A binder at this site on a Pseudomonas addiction module toxin of the RelE/StbE family faced a chemically mixed surface. Aspartates lay beside leucines on one helical stretch, glutamines and a histidine lined another, and a short strand presented a tryptophan along with backbone groups able to form hydrogen bonds. Every structure and binding effect described here was computed, and none was measured.

Target sequence: MPLEWSDQALDDLADIIDYVEQHNSNASVALQHKVGAATQRLSSIPYSYRSGRVPGTREMVVNSNYLLVYRVNGRIRILTLVHTRQQYPRNS

Starting antibody Fv: VH: QVQLVQSGAEVKKPGASVKVSCKAFGYTSRKPIMHWVRQAPGQGLEWVGWIKPKSGKTNYAQKFQGRVTMTRDTSISTAYMELSRLRSDDTAVYYCARETQVFKMFKIWGQGTMVTVSS VL: DIQMTQSPSSVSASVGDRVTIACRASESISGLLNWYQQRPGKAPQLLIYAAFSLNSGVPSRFSGSGSGTDFTLTINSLQPEDFATYYCQQYSGGLATFGGGTKLEIK

Structure prediction before any mutation:
Amino acid sequence: MPLEWSDQALDDLADIIDYVEQHNSNASVALQHKVGAATQRLSSIPYSYRSGRVPGTREMVVNSNYLLVYRVNGRIRILTLVHTRQQYPRNS
Amino acid sequence: QVQLVQSGAEVKKPGASVKVSCKAFGYTSRKPIMHWVRQAPGQGLEWVGWIKPKSGKTNYAQKFQGRVTMTRDTSISTAYMELSRLRSDDTAVYYCARETQVFKMFKIWGQGTMVTVSS
Amino acid sequence: DIQMTQSPSSVSASVGDRVTIACRASESISGLLNWYQQRPGKAPQLLIYAAFSLNSGVPSRFSGSGSGTDFTLTINSLQPEDFATYYCQQYSGGLATFGGGTKLEIK
Repeated sequence: MPLEWSDQALDDLADIIDYVEQHNSNASVALQHKVGAATQRLSSIPYSYRSGRVPGTREMVVNSNYLLVYRVNGRIRILTLVHTRQQYPRNS
Repeated sequence: QVQLVQSGAEVKKPGASVKVSCKAFGYTSRKPIMHWVRQAPGQGLEWVGWIKPKSGKTNYAQKFQGRVTMTRDTSISTAYMELSRLRSDDTAVYYCARETQVFKMFKIWGQGTMVTVSS
Repeated sequence: DIQMTQSPSSVSASVGDRVTIACRASESISGLLNWYQQRPGKAPQLLIYAAFSLNSGVPSRFSGSGSGTDFTLTINSLQPEDFATYYCQQYSGGLATFGGGTKLEIK
């Protein structure tokens, strides 16, 4: 199934990458690898992960710290990345 | 969105230097790395190097070490690539492109600058 | 430096065909493999990033796959606007490397 990232999700990932890279540049690269592998699995089995907290979305754990929020409508759209202990949906 | 606009075409003789500019338009809170990529007529893309606009730090492909200098003027959001001791095989279109932090992709490209080196 | 080899260097195809383009790295890479489309006289345009993900506005007939050293770009149901040259690109160790390109021509 085709997969794309929203601009918000790319910005969220960039913020996470910046934070991680400040502490360990190898961990930053490893995280991007894990995100890539996770989205590859997601493209193959888009309905296998849990229903999300926001109706119409699903959630996939990337590692112990982060999860992807996405929806499926003929294609997979990554909506945001959140920390597992972060409030979601965000106050807006 | 962000746009990159490059300086006009240049015709140079062997042994001369050329300086190509790339001006960024549009706001971004991120300071992405600027890359330079060239393409000789009928040939593929060849990476030249990058410059970090904030620090001015550079990294060049080994082929261009000693002949290329990349600079920037942050006050006018402009990056420069200067190539010295030009040879005929430096004839190419020279592109600037912005790297994103995520996935190291070149999402925004300039229109290209043709540099012709002929005797 | 990592070498990127694309195959084929050119391919002739008809509208409606399925085309697959391969890109091979000389050593295993991080999956930060990107694909670009370049039409004659134009700058390259980002098509696919991180091996699989479509850039905004890219039609779903384009898909990427692969890992490690072997990557592919597939175009299902080729359209007239798809006749262009395609490049893969990797980034590691502060260096970018492009494949040699694959020219897709109308039959």

Binder residues are marked HC (heavy chain) or LC (light chain), and unmarked residues belong to the target. Numbering is sequential along each chain, not by an antibody scheme.

At the start, HC Arg30 in CDR-H1 formed salt bridges with Asp15 and Asp18. In CDR-H3, HC Gln101 hydrogen-bonded to Asp18, HC Val102 rested on Leu13 and Ala14, and HC Phe103 lay against Trp5, Leu10 and Leu13 while its backbone bonded to Gln32. LC Ser30 met His33, LC Tyr49 covered Trp5, LC Phe52 leaned on Gln40, LC Ser60 touched Pro2, and LC Leu54 paired backbone to backbone with Leu3. Each design was compared with its parent, the best sequence up to that point.

LC Ser30Thr/Phe52Ile was expected to help greatly. In CDR-L1, the serine had bonded to His33 through its backbone, whereas the threonine both hydrogen-bonded to that residue and packed against it. In CDR-L2, the isoleucine reached Thr39 as well as Gln40, suggesting that a branched aliphatic group suited this helix face. LC Leu32 also met His33 and the backbone of LC Gly66 bonded to Gln40, although HC Phe103 lost touch with Leu10. Neither edit could be credited alone, and both were carried forward.

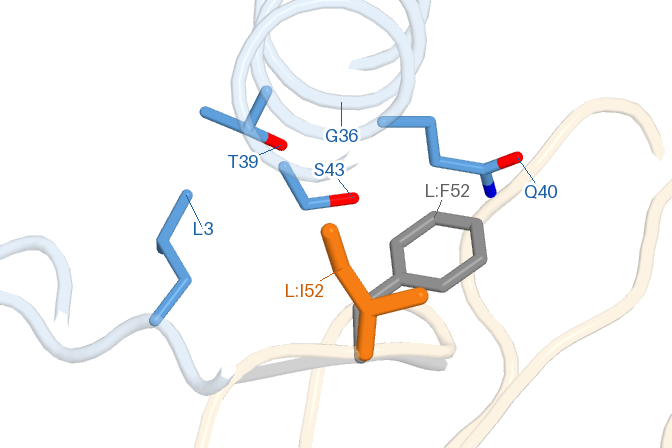
LC Phe52Ile, with the old side chain in gray, the new one in orange, and target residues including Leu3, Thr39 and Gln40 in blue. These views use one predicted model apiece and draw its polar contacts as dashes; the discussion ignores those that don't recur across predictions.

HC Gln101Ser left predicted binding about the same, and the parent was kept. The glutamine had lain against Ile17 and hydrogen-bonded to Asp18, while the shorter serine only grazed this area. LC Tyr49 picked up a contact with Leu10. The glutamine's bond seemed dispensable, as polar contacts that compete with water often are.

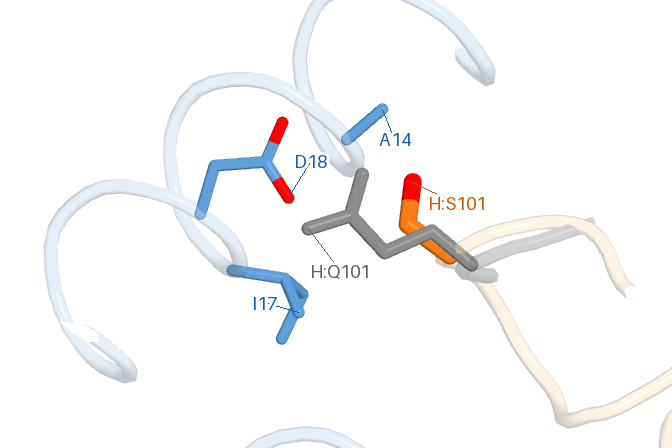
HC Gln101Ser beside target residues Ala14, Ile17 and Asp18.

The predicted effect of HC Lys104Asn with LC Ile52Ser was neutral, so neither was retained. Either residue at HC 104, in CDR-H3, merely brushed Gln32. The serine gave up the isoleucine's packing on Thr39 and Gln40, and HC Gln101 lost its bond to Asp18. New contacts of HC Met105 with Leu10 and LC Leu32 with Gln32 may have compensated, or the isoleucine's packing may have counted for little.

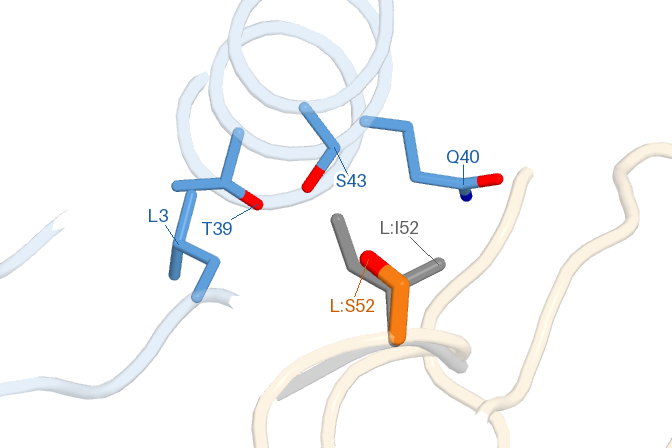
LC Ile52Ser with target residues Leu3, Thr39, Gln40 and Ser43.

With LC Thr30Tyr, the design was more likely to bind, by the model, and became the parent. The tyrosine stayed against His33 but lacked the threonine's hydrogen bond. An aromatic ring can offer a histidine a broad surface, though the contacts alone did not explain the gain or show that a ring was needed.

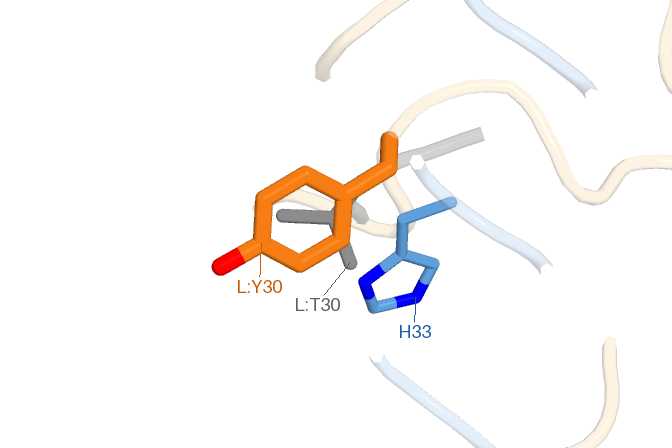
LC Thr30Tyr next to target His33.

HC Val102Leu together with LC Tyr30Lys was expected to hurt severely and was discarded. The leucine kept Leu13 and Ala14 and added Ile17, the lysine still lay along His33, and LC Ile52 gained Leu3, so no lost contact accounted for the result. The larger leucine may have fitted the helix awkwardly, or a positive charge may have been unwelcome beside the histidine, but the two edits could not be separated.

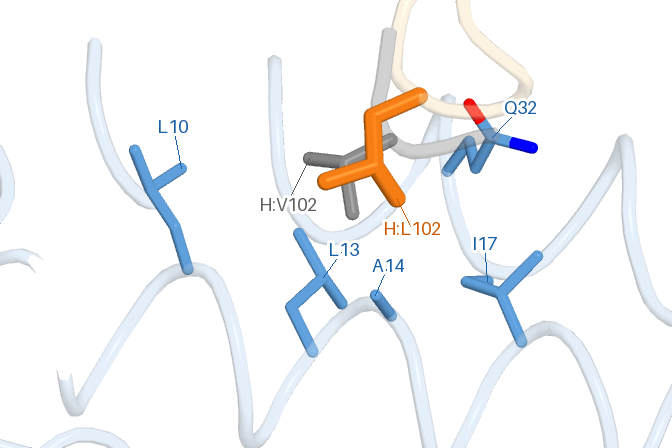
HC Val102Leu among target residues Leu10, Leu13, Ala14, Ile17 and Gln32.

For LC Ser53Thr, the predicted effect was strongly negative, and the parent stood. This CDR-L2 serine had hydrogen-bonded to Trp5. Threonine instead pressed against Leu3, Glu4 and Trp5 without making the bond. Since threonine also carries a hydroxyl, its extra methyl group probably prevented a suitable geometry against the strand.

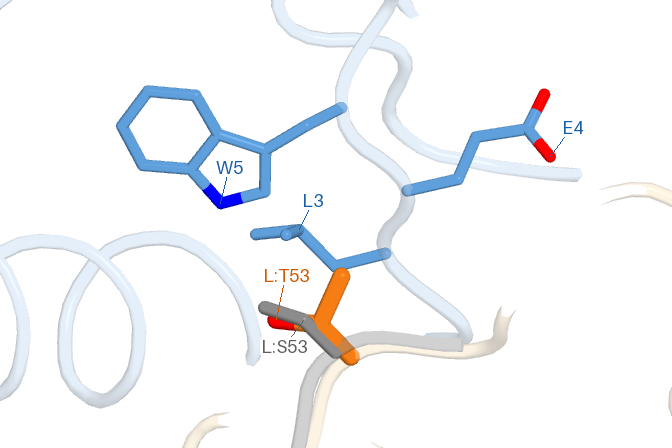
LC Ser53Thr alongside target residues Leu3, Glu4 and Trp5.

Combining HC Phe103Gln with LC Leu54Val made binding far less likely, by the model, and the pair was dropped. The glutamine touched Leu10 and Leu13 but lost the phenylalanine's contact with Trp5 and its backbone bond to Gln32. In CDR-L2, the valine no longer paired with the Leu3 backbone. The binder shifted, and despite some new contacts, HC Arg30 lost Asp18, and both it and HC Val102 left Ala14. A polar amide in a hydrophobic patch and a disturbed backbone pairing were both plausible causes.

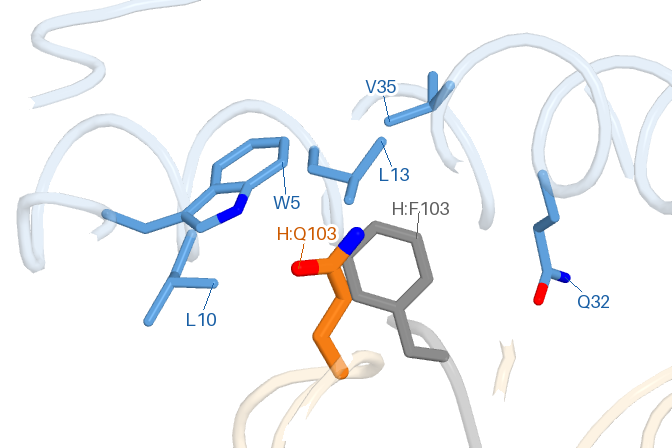
HC Phe103Gln with target residues Trp5, Leu10, Leu13, Gln32 and Val35.

HC Glu99Leu plus LC Ile29Leu had a positive predicted effect, and both entered the parent. Neither residue at HC 99, in CDR-H3, made a lasting target contact, and LC Leu29, in CDR-L1, came only marginally within reach of His33. Direct contacts therefore did not explain the gain. Removing a charge or repacking the loops might have steadied their binding conformations.

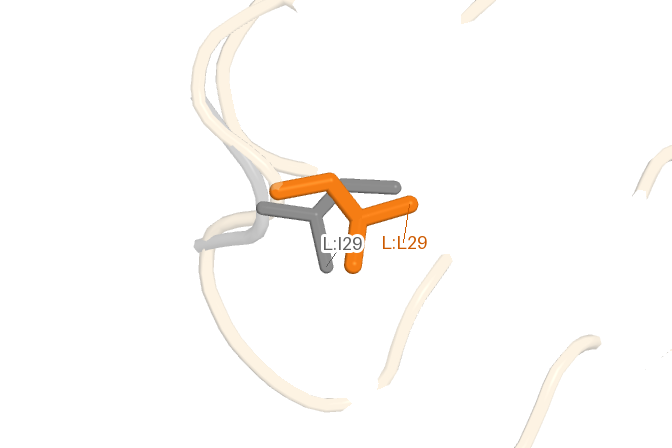
LC Ile29Leu, with no target residue near enough to be drawn.

LC Ser53Ile was expected to hurt and was not kept. The isoleucine spread across Leu3, Glu4, Trp5 and Thr39, but the hydrogen bond to Trp5 disappeared, as did the packing of LC Tyr49 on that residue. As with threonine, wider contact apparently failed to replace the serine's well-placed bond.

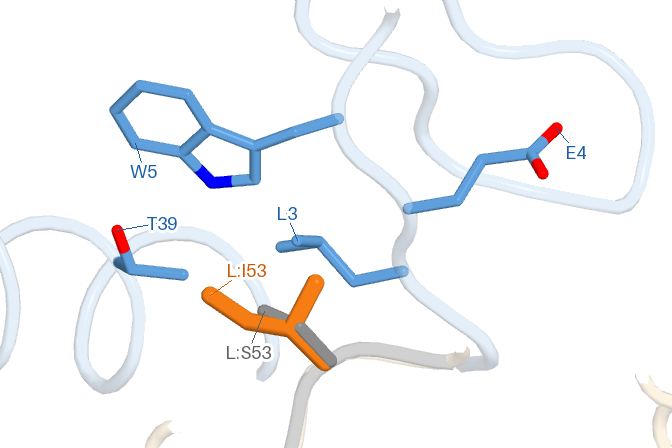
LC Ser53Ile near target residues Leu3, Glu4, Trp5 and Thr39.

By the model, LC Tyr30Gly was about as likely to bind as the parent, which stayed in place. Glycine gave up nearly all of the tyrosine's contact with His33. This argued against ring packing as the whole reason for tyrosine's earlier advantage. Both residues lack threonine's β-branch, so loop conformation may have played a part.

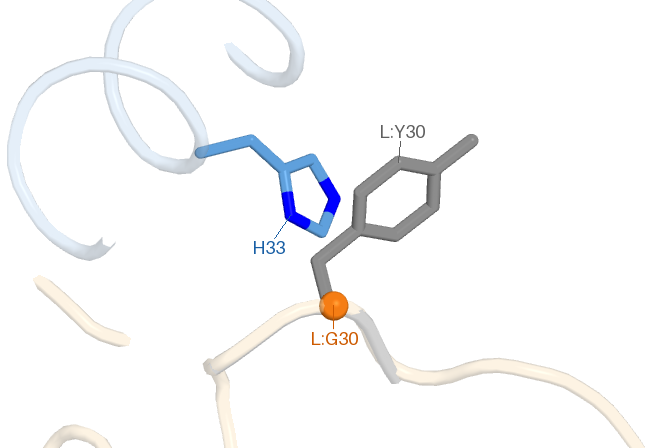
LC Tyr30Gly next to target His33.

The predicted effect of LC Tyr49Ile/Ser53Arg was sharply negative, and the edits were set aside. The binder could not be placed reliably on the target, so no new contacts could be read. In the parent, the framework residue LC Tyr49 had packed against Trp5 and bonded to its backbone, while LC Ser53 bonded to the same tryptophan. Replacing both probably dismantled this arrangement, although the share of each edit was unknown.

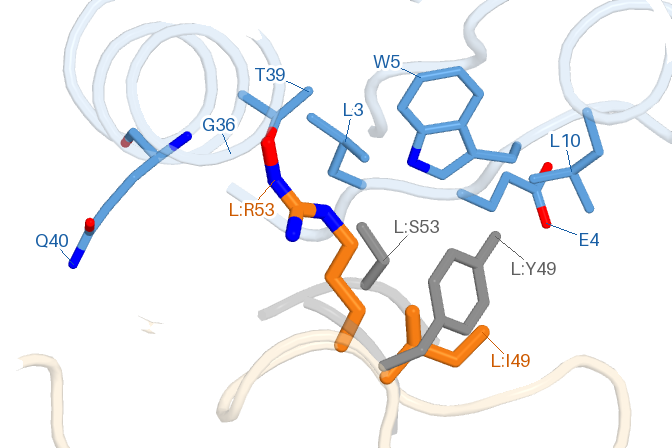
LC Tyr49Ile/Ser53Arg with target residues including Leu3, Glu4, Trp5, Leu10 and Thr39.

HC Phe103Arg paired with LC Tyr30Ala was expected to hurt greatly, leaving the parent unchanged. No dependable binding arrangement emerged. The phenylalanine had nestled among Trp5, Leu10, Leu13 and Val35, where burying a charged guanidinium group would be costly. Because glycine had been tolerated at LC 30, the arginine was the likelier cause, though it was not tested alone.

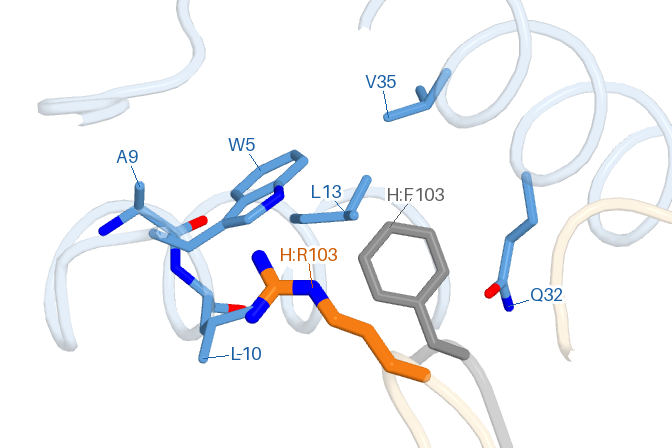
HC Phe103Arg, laid onto the parent's pose, amid target residues including Trp5, Leu10, Leu13 and Val35.

LC Tyr91Phe made no appreciable difference to predicted binding and was not adopted. This CDR-L3 position had no persistent target contact with either ring, consistent with a hydroxyl that contributed little to the interface.

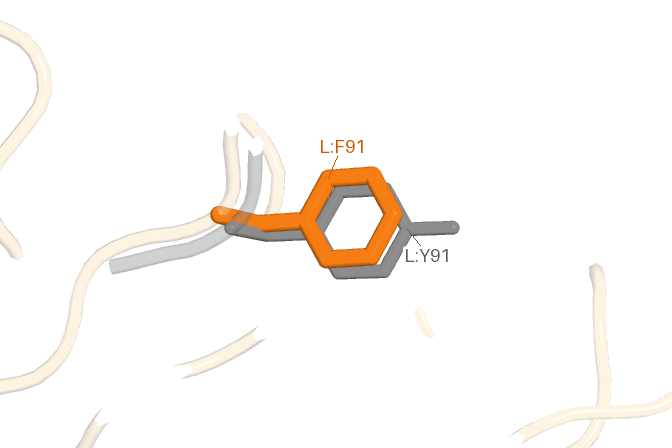
LC Tyr91Phe, with no target residue close enough to show.

A design carrying HC Arg30Tyr and LC Tyr30Leu was less likely to bind, by the model, and was not taken forward. The arginine had bridged to Asp15 and Asp18, rested on Ala14 and bonded to the Asp11 backbone. Tyrosine instead bonded to Asp7 and touched Leu10, while HC Ser29 reached Asp11, HC Lys31 met Asp18 and HC Met105 met Leu10. Since LC Leu30 preserved contact with His33, the lost charge pairing was the more plausible explanation, but it was not isolated.

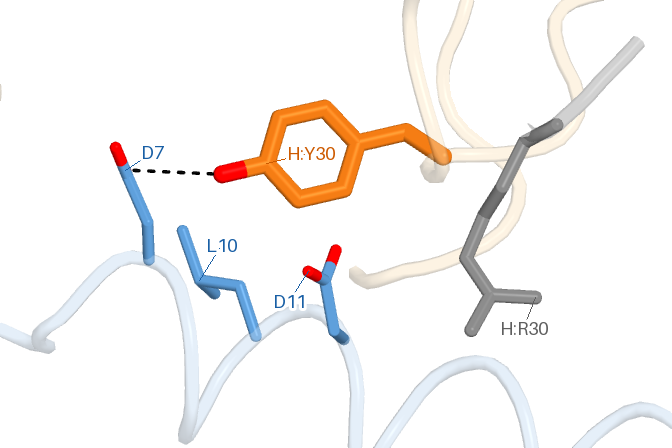
HC Arg30Tyr, with the old binder laid onto the new pose, near target residues Asp7, Leu10 and Asp11.

HC Ser29Arg/Arg30His was expected neither to help nor to hurt, and the parent was retained. The histidine lay against Asp11 and Ala14 and hydrogen-bonded to Asp15, without the former salt bridges. HC position 29, previously out of steady contact, now supplied an arginine that bridged to Asp15, and HC Met105 touched Leu10. The positive charge could apparently move one position along CDR-H1 and still serve the acidic patch.

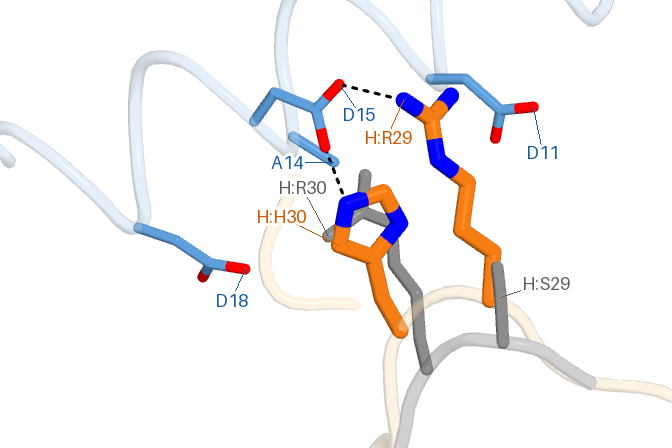
HC Ser29Arg/Arg30His facing target residues Asp11, Ala14, Asp15 and Asp18.

The best design overall carried HC Glu99Leu and LC Ile29Leu/Ser30Tyr/Phe52Ile. By the model, it was far more likely to bind than the starting Fv, and its interface was predicted with confidence.

Final sequence: VH: QVQLVQSGAEVKKPGASVKVSCKAFGYTSRKPIMHWVRQAPGQGLEWVGWIKPKSGKTNYAQKFQGRVTMTRDTSISTAYMELSRLRSDDTAVYYCARLTQVFKMFKIWGQGTMVTVSS VL: DIQMTQSPSSVSASVGDRVTIACRASESLYGLLNWYQQRPGKAPQLLIYAAISLNSGVPSRFSGSGSGTDFTLTINSLQPEDFATYYCQQYSGGLATFGGGTKLEIK

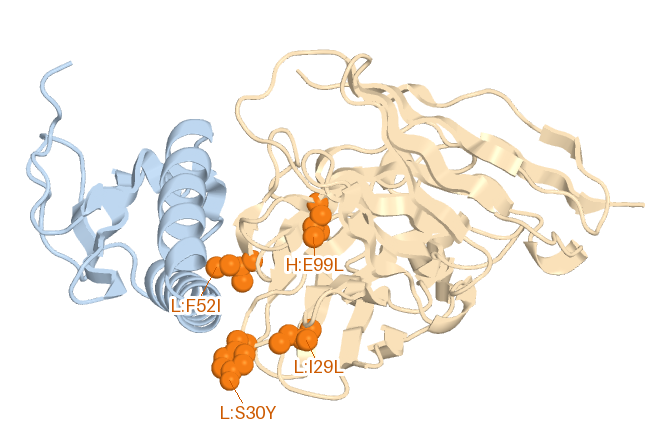
The whole final complex, with the target in pale blue, the binder in pale orange, and side chains that differ from the start as orange spheres.

Taken together, the predictions favored a binder that matched each part of the site in kind. The hydrophobic patch of Trp5, Leu10, Leu13 and Val35 was best served by phenylalanine at HC 103, with a compact valine at HC 102 over Leu13 and Ala14. The acidic patch around Asp15 and Asp18 appeared to call for an arginine in CDR-H1, either at HC 30 or at HC 29 with a histidine beside it. Along the strand, the favored arrangement was a small hydrogen-bonding serine at LC 53, tyrosine at LC 49 against Trp5, and backbone pairing between LC Leu54 and Leu3. Near His33, tyrosine and glycine fared alike at LC 30, and near Gln40, designs with isoleucine or serine at LC 52 were comparable. Leucines at HC 99 and LC 29 were favored as a pair despite little direct contact.

The clearest thing to avoid was a β-branched residue at LC 53. On the evidence of paired edits, the predictions also disfavored polar or charged residues at HC 103, loss of the CDR-H1 arginine, replacement of LC Tyr49 or LC Leu54, and leucine at HC 102 combined with lysine at LC 30. Added contact alone did not reliably improve predicted binding.